# Editing a nanobody against UPF0235 protein E7047_05425

The target was UPF0235 protein E7047_05425, from a Lentisphaerota bacterium: MEPVPDGAVTSQGNDTCLISCLATPRASRNALCNWHDGRLKVALAAPPVDGEANKVLVKFMAGVLNVNKSSVEVVNGLTGRRKVVAVKGLSVQEVKDMLTGALQKS

The binder began as this nanobody: DVQLQESGGGSVQAGGSLTLSCTASGLVSNIYIAGWYRQAPGKERELIATIDDDGRTDYKDSVQGRFIITRDNTGDNTKSTVTLQMNRLKPEDTAVYYCNTLDEDYEKDTWGQGTRVTVSS

The site combined target strand residues A23, T24, C33, N34, H36, K41 and R82 with loop residues P25 to S28, P48, G80 and R81. It offered several positive charges and a nonpolar patch around the two prolines. Numbering is sequential along each chain and follows no antibody scheme.

All structures and outcomes here were computational predictions, and no effect on binding was measured in an experiment. Each step edited the best design so far, called the parent, and was compared with it.

## Step 1: I33F+E104L

The calculation disfavored I33F+E104L. In the parent, I33 in CDR1 grazed target T24 and P25, while E104 in CDR3 rested against target R81. The variant could not be placed reliably, so crowding by the ring and loss of a helpful charge were only possible explanations. The starting design remained the parent.

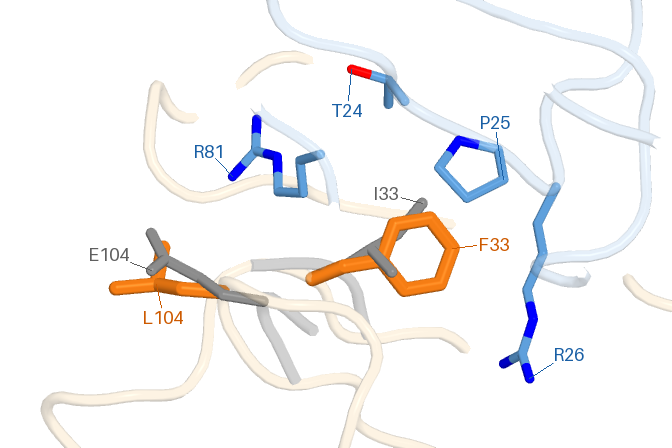
E104L and I33F near target T24, P25, R26 and R81, with old side chains gray, new ones orange and target residues blue. Dashes in these pictures mark polar contacts in a single prediction; a bond that most other predictions lack is treated as absent in the text.

## Step 2: R56K+D58S+Y106L

R56K+D58S+Y106L was disfavored too. In CDR2, R56 had hydrogen-bonded to target N34 and the C33 backbone, and D58 to target S28. In CDR3, Y106 had lain against target P25, P48, D50, G80 and R81. Shorter side chains may have fallen short of these partners, but no dependable model emerged to show it.

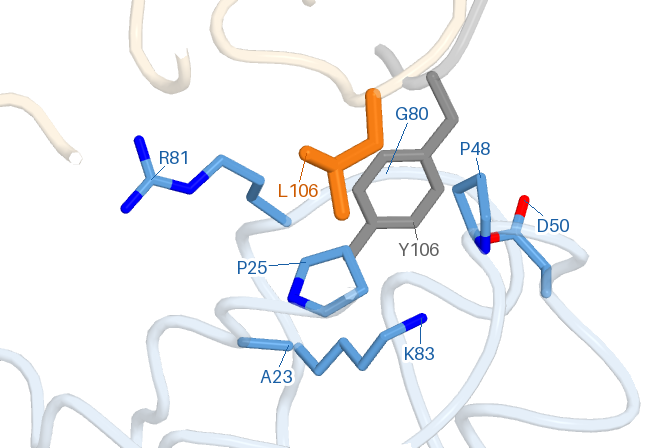
Y106L among target P25, P48, D50, G80 and R81.

## Step 3: D54G+R56G+Y106R

With D54G+R56G+Y106R, the calculation again favored the parent. D54 in CDR2 had formed a salt bridge with target K41 and hydrogen bonds with N34 and H36. Glycine has no side chain to replace those of D54 or R56, and R106 may have been repelled by target R81. The variant's position on the target was uncertain.

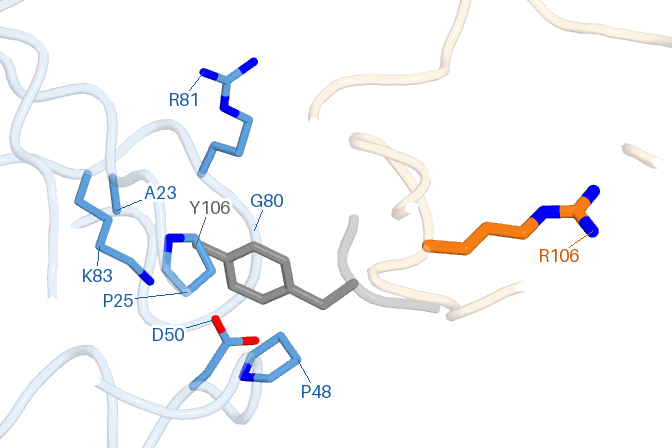
Y106R laid onto the parent's pose, near target P25, P48, D50 and R81.

## Step 4: I33Y+R56F

The pair I33Y+R56F was disfavored. It put a large ring where I33 had only brushed the target, and another in place of the hydrogen-bonding R56. Either could have disturbed the fit, and there was no trustworthy complex to inspect.

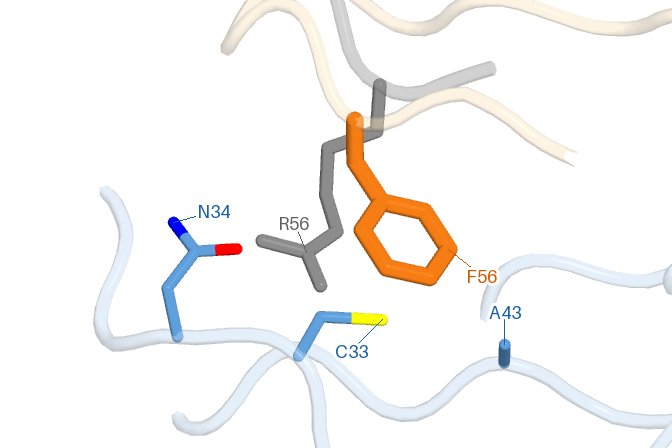
R56F beside target C33, N34 and A43.

## Step 5: D54W+D58H

For D54W+D58H, the calculation favored the parent. Two small acids, which had engaged target S28, N34, H36 and K41 between them, became bulky rings. Losing negative charge plausibly hurt at this basic site, although the new contacts could not be established.

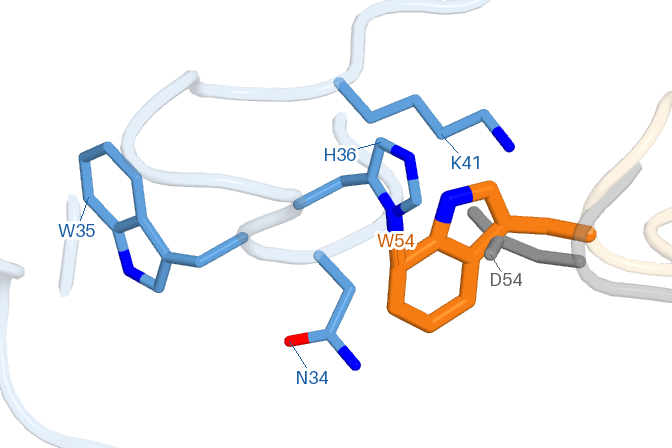
D54W beside target N34, W35, H36 and K41.

## Step 6: D54H+Y106W

D54H+Y106W was neither favored nor disfavored, and the parent stayed. H54 kept a hydrogen bond and packing with target H36 but lost the links to N34 and K41. W106 left target D50 and spread to A23, V49, A53 and K83, while binder Y32 gained hydrogen bonds to target T24 and the A23 backbone. Gains and losses may have roughly cancelled.

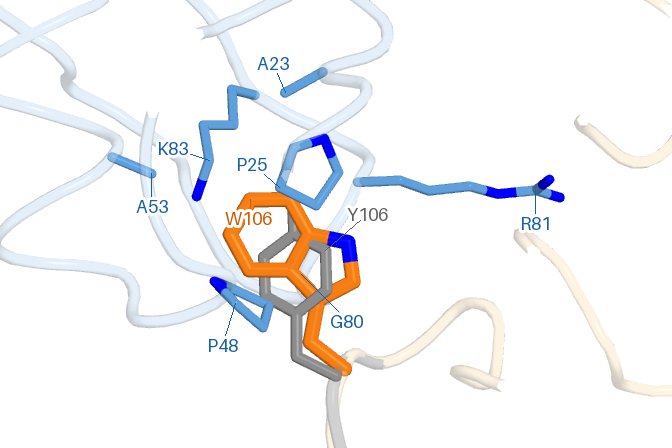
Y106W among target A23, P25, P48, A53, R81 and K83.

## Step 7: R56L+Y106F

R56L+Y106F was favored by the calculation and became the parent. L56 still touched target C33 but lacked arginine's hydrogen bonds. F106, without the tyrosine hydroxyl, stayed on the proline patch and exchanged target D50 for A23.

Elsewhere, binder Y32 traded its packing against target P25 for hydrogen bonds to T24 and the A23 backbone. Binder I33 settled against target T24, and binder D53 lost its salt bridge to target K41. A better fit around A23 and T24 may have outweighed the losses, but neither edit could be credited alone.

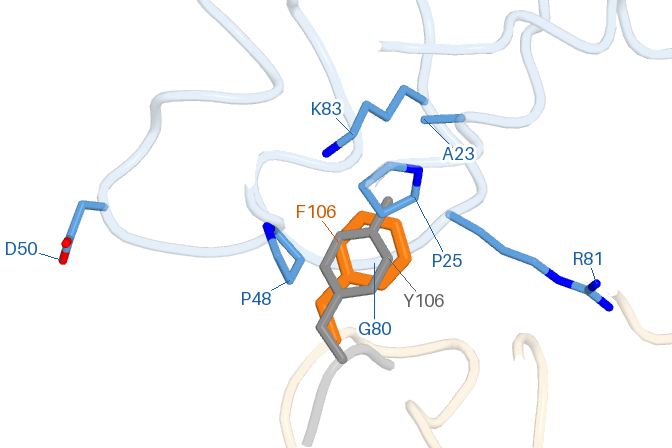
Y106F among target A23, P25, P48, D50, G80 and R81.

## Step 8: I33L+L56R+E104D

The calculation strongly favored I33L+L56R+E104D. L33 lay against target R26, where I33 had met T24 and P25, and the restored R56 regained its hydrogen bond to the target C33 backbone. Binder D53 recovered its bridge to target K41, and binder D54 gained a hydrogen bond to target N34.

There were losses too. E104 had bridged target R81 and R82 and made a backbone hydrogen bond with R81, whereas the shorter D104 only grazed R82. Binder Y32 also gave up its two new hydrogen bonds. The fuller CDR2 network may have helped, but the contacts did not explain so large a gain. This variant, still carrying F106, became the parent.

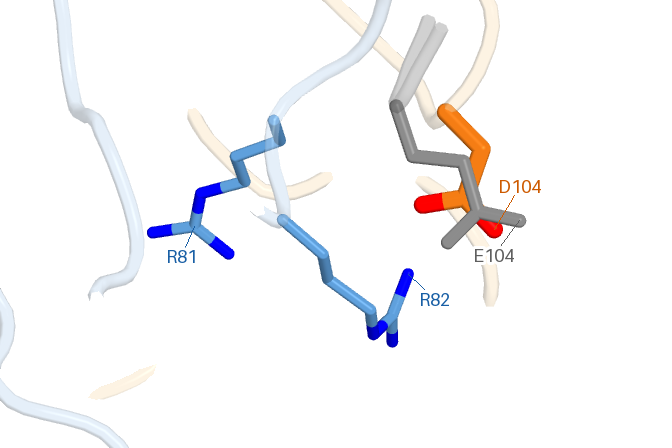
E104D beside target R81 and R82.

## Step 9: D52N+D54Q+F106R

D52N+D54Q+F106R was strongly disfavored. Two CDR2 acids that had paired with target K41 became neutral amides, and a positive side chain replaced the ring next to target R81. A poorer charge match was a likely cause, though the model gave no reliable placement.

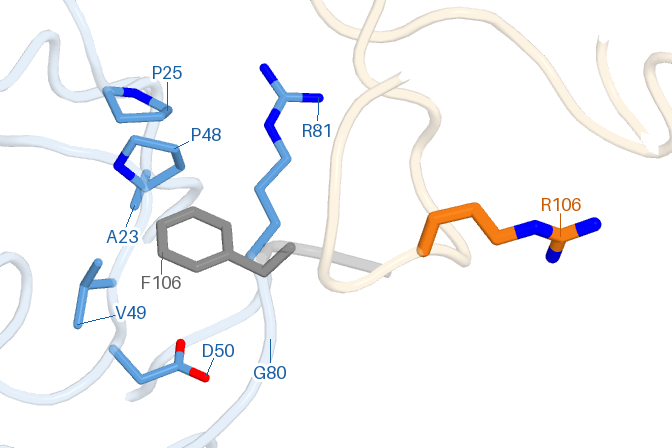
F106R laid onto the parent's pose, near target P25, P48, V49, D50 and R81.

## Step 10: D54A+N100L

The parent was favored by a wide margin over D54A+N100L. Alanine could not reproduce the polar bonds of D54 to target N34, H36 and K41, nor leucine the hydrogen bond from N100 in CDR3 to target R26. The complex was left unresolved, perhaps because two separate parts of the site lost polar partners at once.

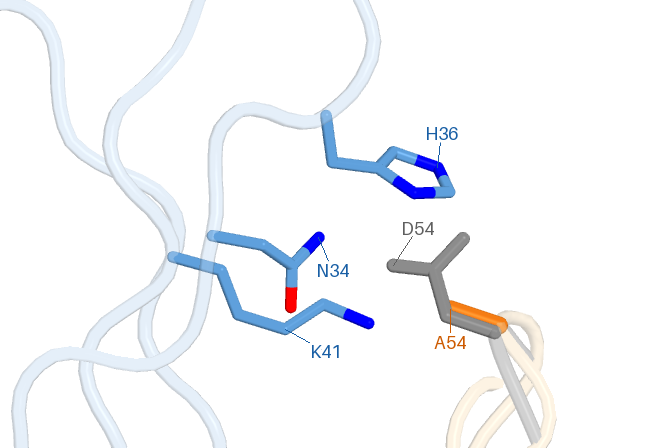
D54A laid onto the parent's pose, beside target N34, H36 and K41.

## Step 11: L33F+D58N

The calculation heavily disfavored L33F+D58N. L33 had rested on target R26, and D58 had hydrogen-bonded to both the side chain and backbone of target S28. The ring may have been too large, or the amide a poorer hydrogen-bond acceptor than the acid. No credible arrangement was found for the variant.

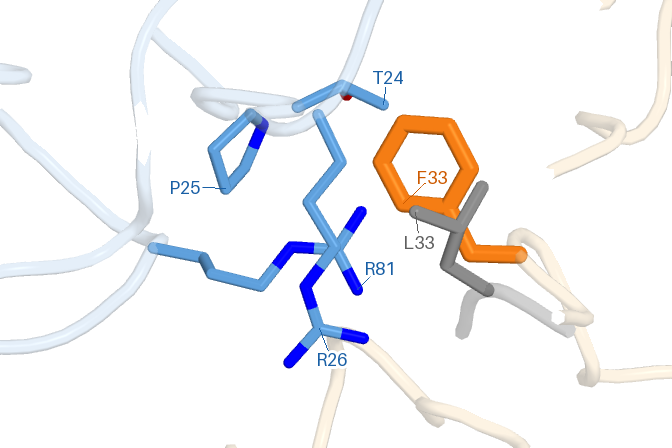
L33F near target T24, P25, R26 and R81.

## Step 12: N100D+D104E

N100D+D104E was disfavored. Yet D100 turned a hydrogen bond with target R26 into a salt bridge, and E104 regained its bridges to target R81 and R82 and its backbone bond to R81. Meanwhile, binder E107 lost its contact with target V49 and its hydrogen bond to the D50 backbone, though it also escaped the like charge of D50.

These contacts did not clearly account for the result. Charged groups must shed water to pair up, so extra salt bridges need not repay their cost.

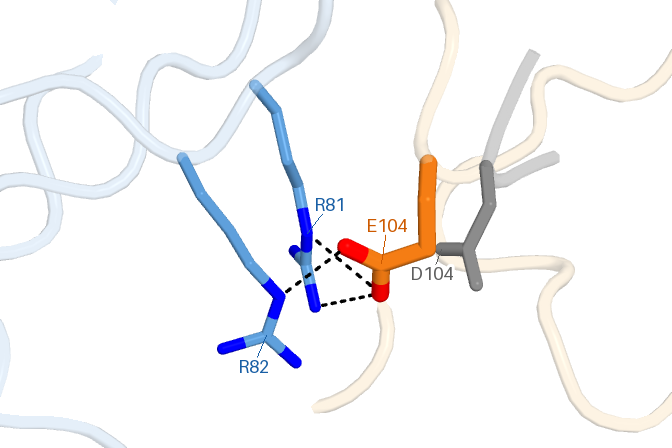
D104E beside target R81 and R82.

## Step 13: D58N+L102F

D58N+L102F was disfavored by a large margin. L102 in CDR3 had sat against target R26 and P48, where a rigid ring may not have fitted. As in step 11, a variant carrying D58N could not be positioned with confidence. That cast suspicion on altering the partner of target S28, but D58N was never tested alone.

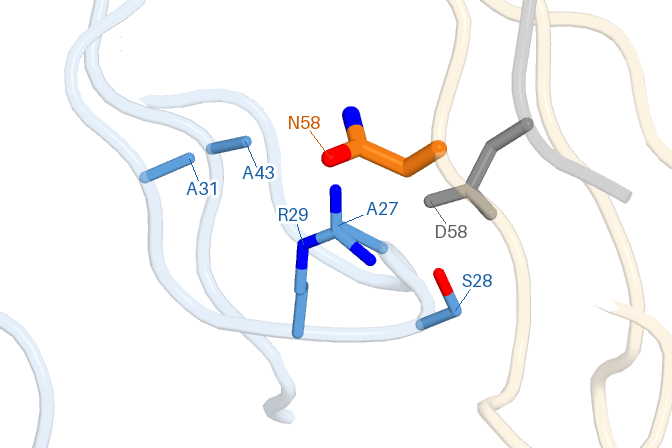
D58N near target A27, S28, R29, A31 and A43.

## Step 14: Y32Q+F106N

The calculation favored Y32Q+F106N, and both edits were carried forward. In CDR1, Y32 had touched target T24, P25 and R81, of which Q32 kept only R81. N106 retained just target P48 from the broad footprint of F106. Binder Y37, in the framework, and L102 both lost contact with target R26.

The shrinking contacts did not explain the improvement. The step did show that the predicted interface could do without both rings.

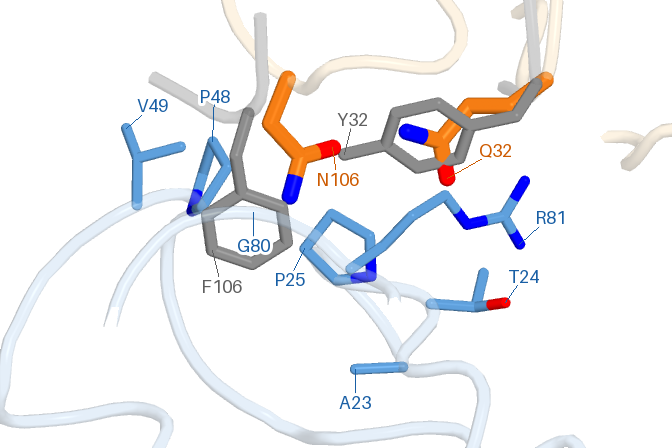
F106N and Y32Q near target T24, P25, P48, V49, G80 and R81.

## Step 15: Q32Y+L33I

Q32Y+L33I, a return to the starting CDR1, was strongly disfavored. Y32 touched target P25 as well as R81, and I33 met target T24 and P25 instead of R26. Binder N106 lost target P48, while binder E107 gained a hydrogen bond to the target R81 backbone. Together with step 8, this suggested value in leucine's contact with R26, although position 32 may also have contributed.

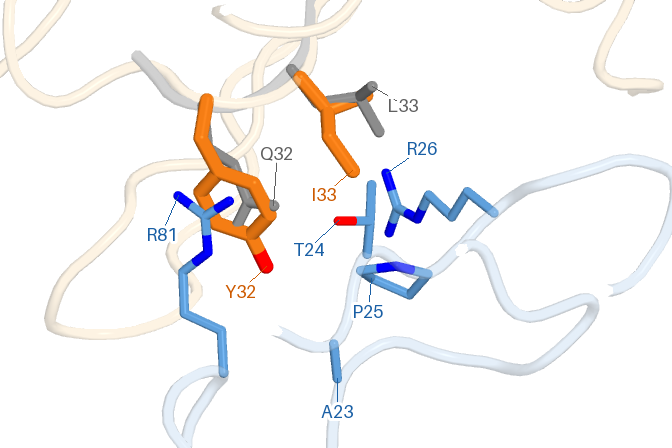
Q32Y and L33I near target A23, T24, P25, R26 and R81.

## Step 16: L33R+L102Y

The calculation greatly favored the parent over L33R+L102Y. The first edit put a positive charge where leucine had touched target R26. The second put a larger, more polar group where leucine had met target P25 and P48. Repulsion and crowding were plausible, but the modelled complex was too uncertain to confirm either.

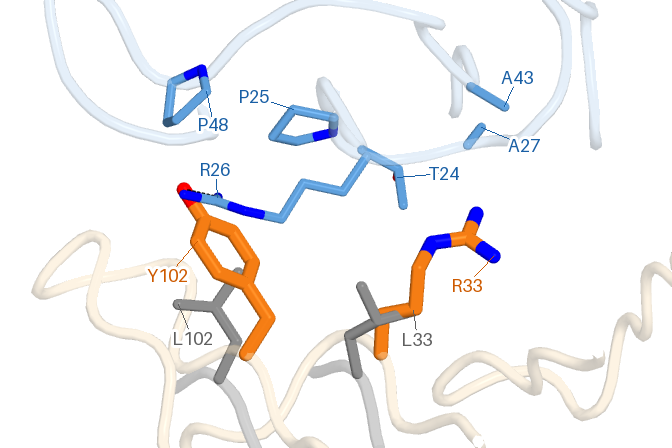
L33R and L102Y near target T24, P25, R26 and P48.

## The final design: Y32Q+I33L+E104D+Y106N

The best design came from step 14. The calculation strongly favored it over the start, and its interface was predicted with confidence.

Its sequence was: DVQLQESGGGSVQAGGSLTLSCTASGLVSNIQLAGWYRQAPGKERELIATIDDDGRTDYKDSVQGRFIITRDNTGDNTKSTVTLQMNRLKPEDTAVYYCNTLDDDNEKDTWGQGTRVTVSS

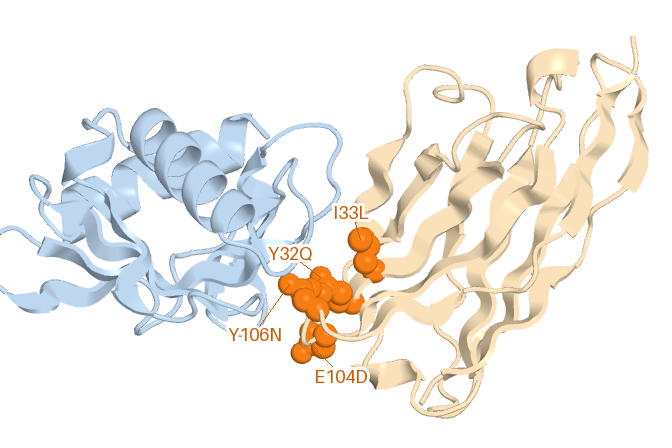
The whole final complex, with the target pale blue, the binder pale orange and the side chains changed by Y32Q+I33L+E104D+Y106N as orange spheres.

## What this target wants from a binder

The predictions favored acids facing the target's positive charges. In the final model, binder D52, D53 and D54 surrounded target K41, with D53 also reaching R81. Binder D104 now bridged target R81 and R82, and binder D109 paired with target R26. More acid was not automatically favored, as N100D+D104E showed.

Hydrogen bonds supported these pairs, running from binder D54 to target N34 and H36, from R56 to the target C33 backbone, from D58 to target S28, and from N100 to target R26. There was some latitude, since H54 and L56 were each tolerated alongside a new ring at 106.

For packing, the predictions favored moderate size: leucine at binder position 33 against target R26, and at 102 against target P25 and P48. Polar Q32 and N106 were favored as a pair over aromatic residues, despite touching less of the target.

The results argued against aromatic rings at binder positions 33 and 102, arginine at 33 or 106, and stripping acids from CDR2, particularly D58. Every such edit came with others, so these are patterns in the predictions rather than isolated effects.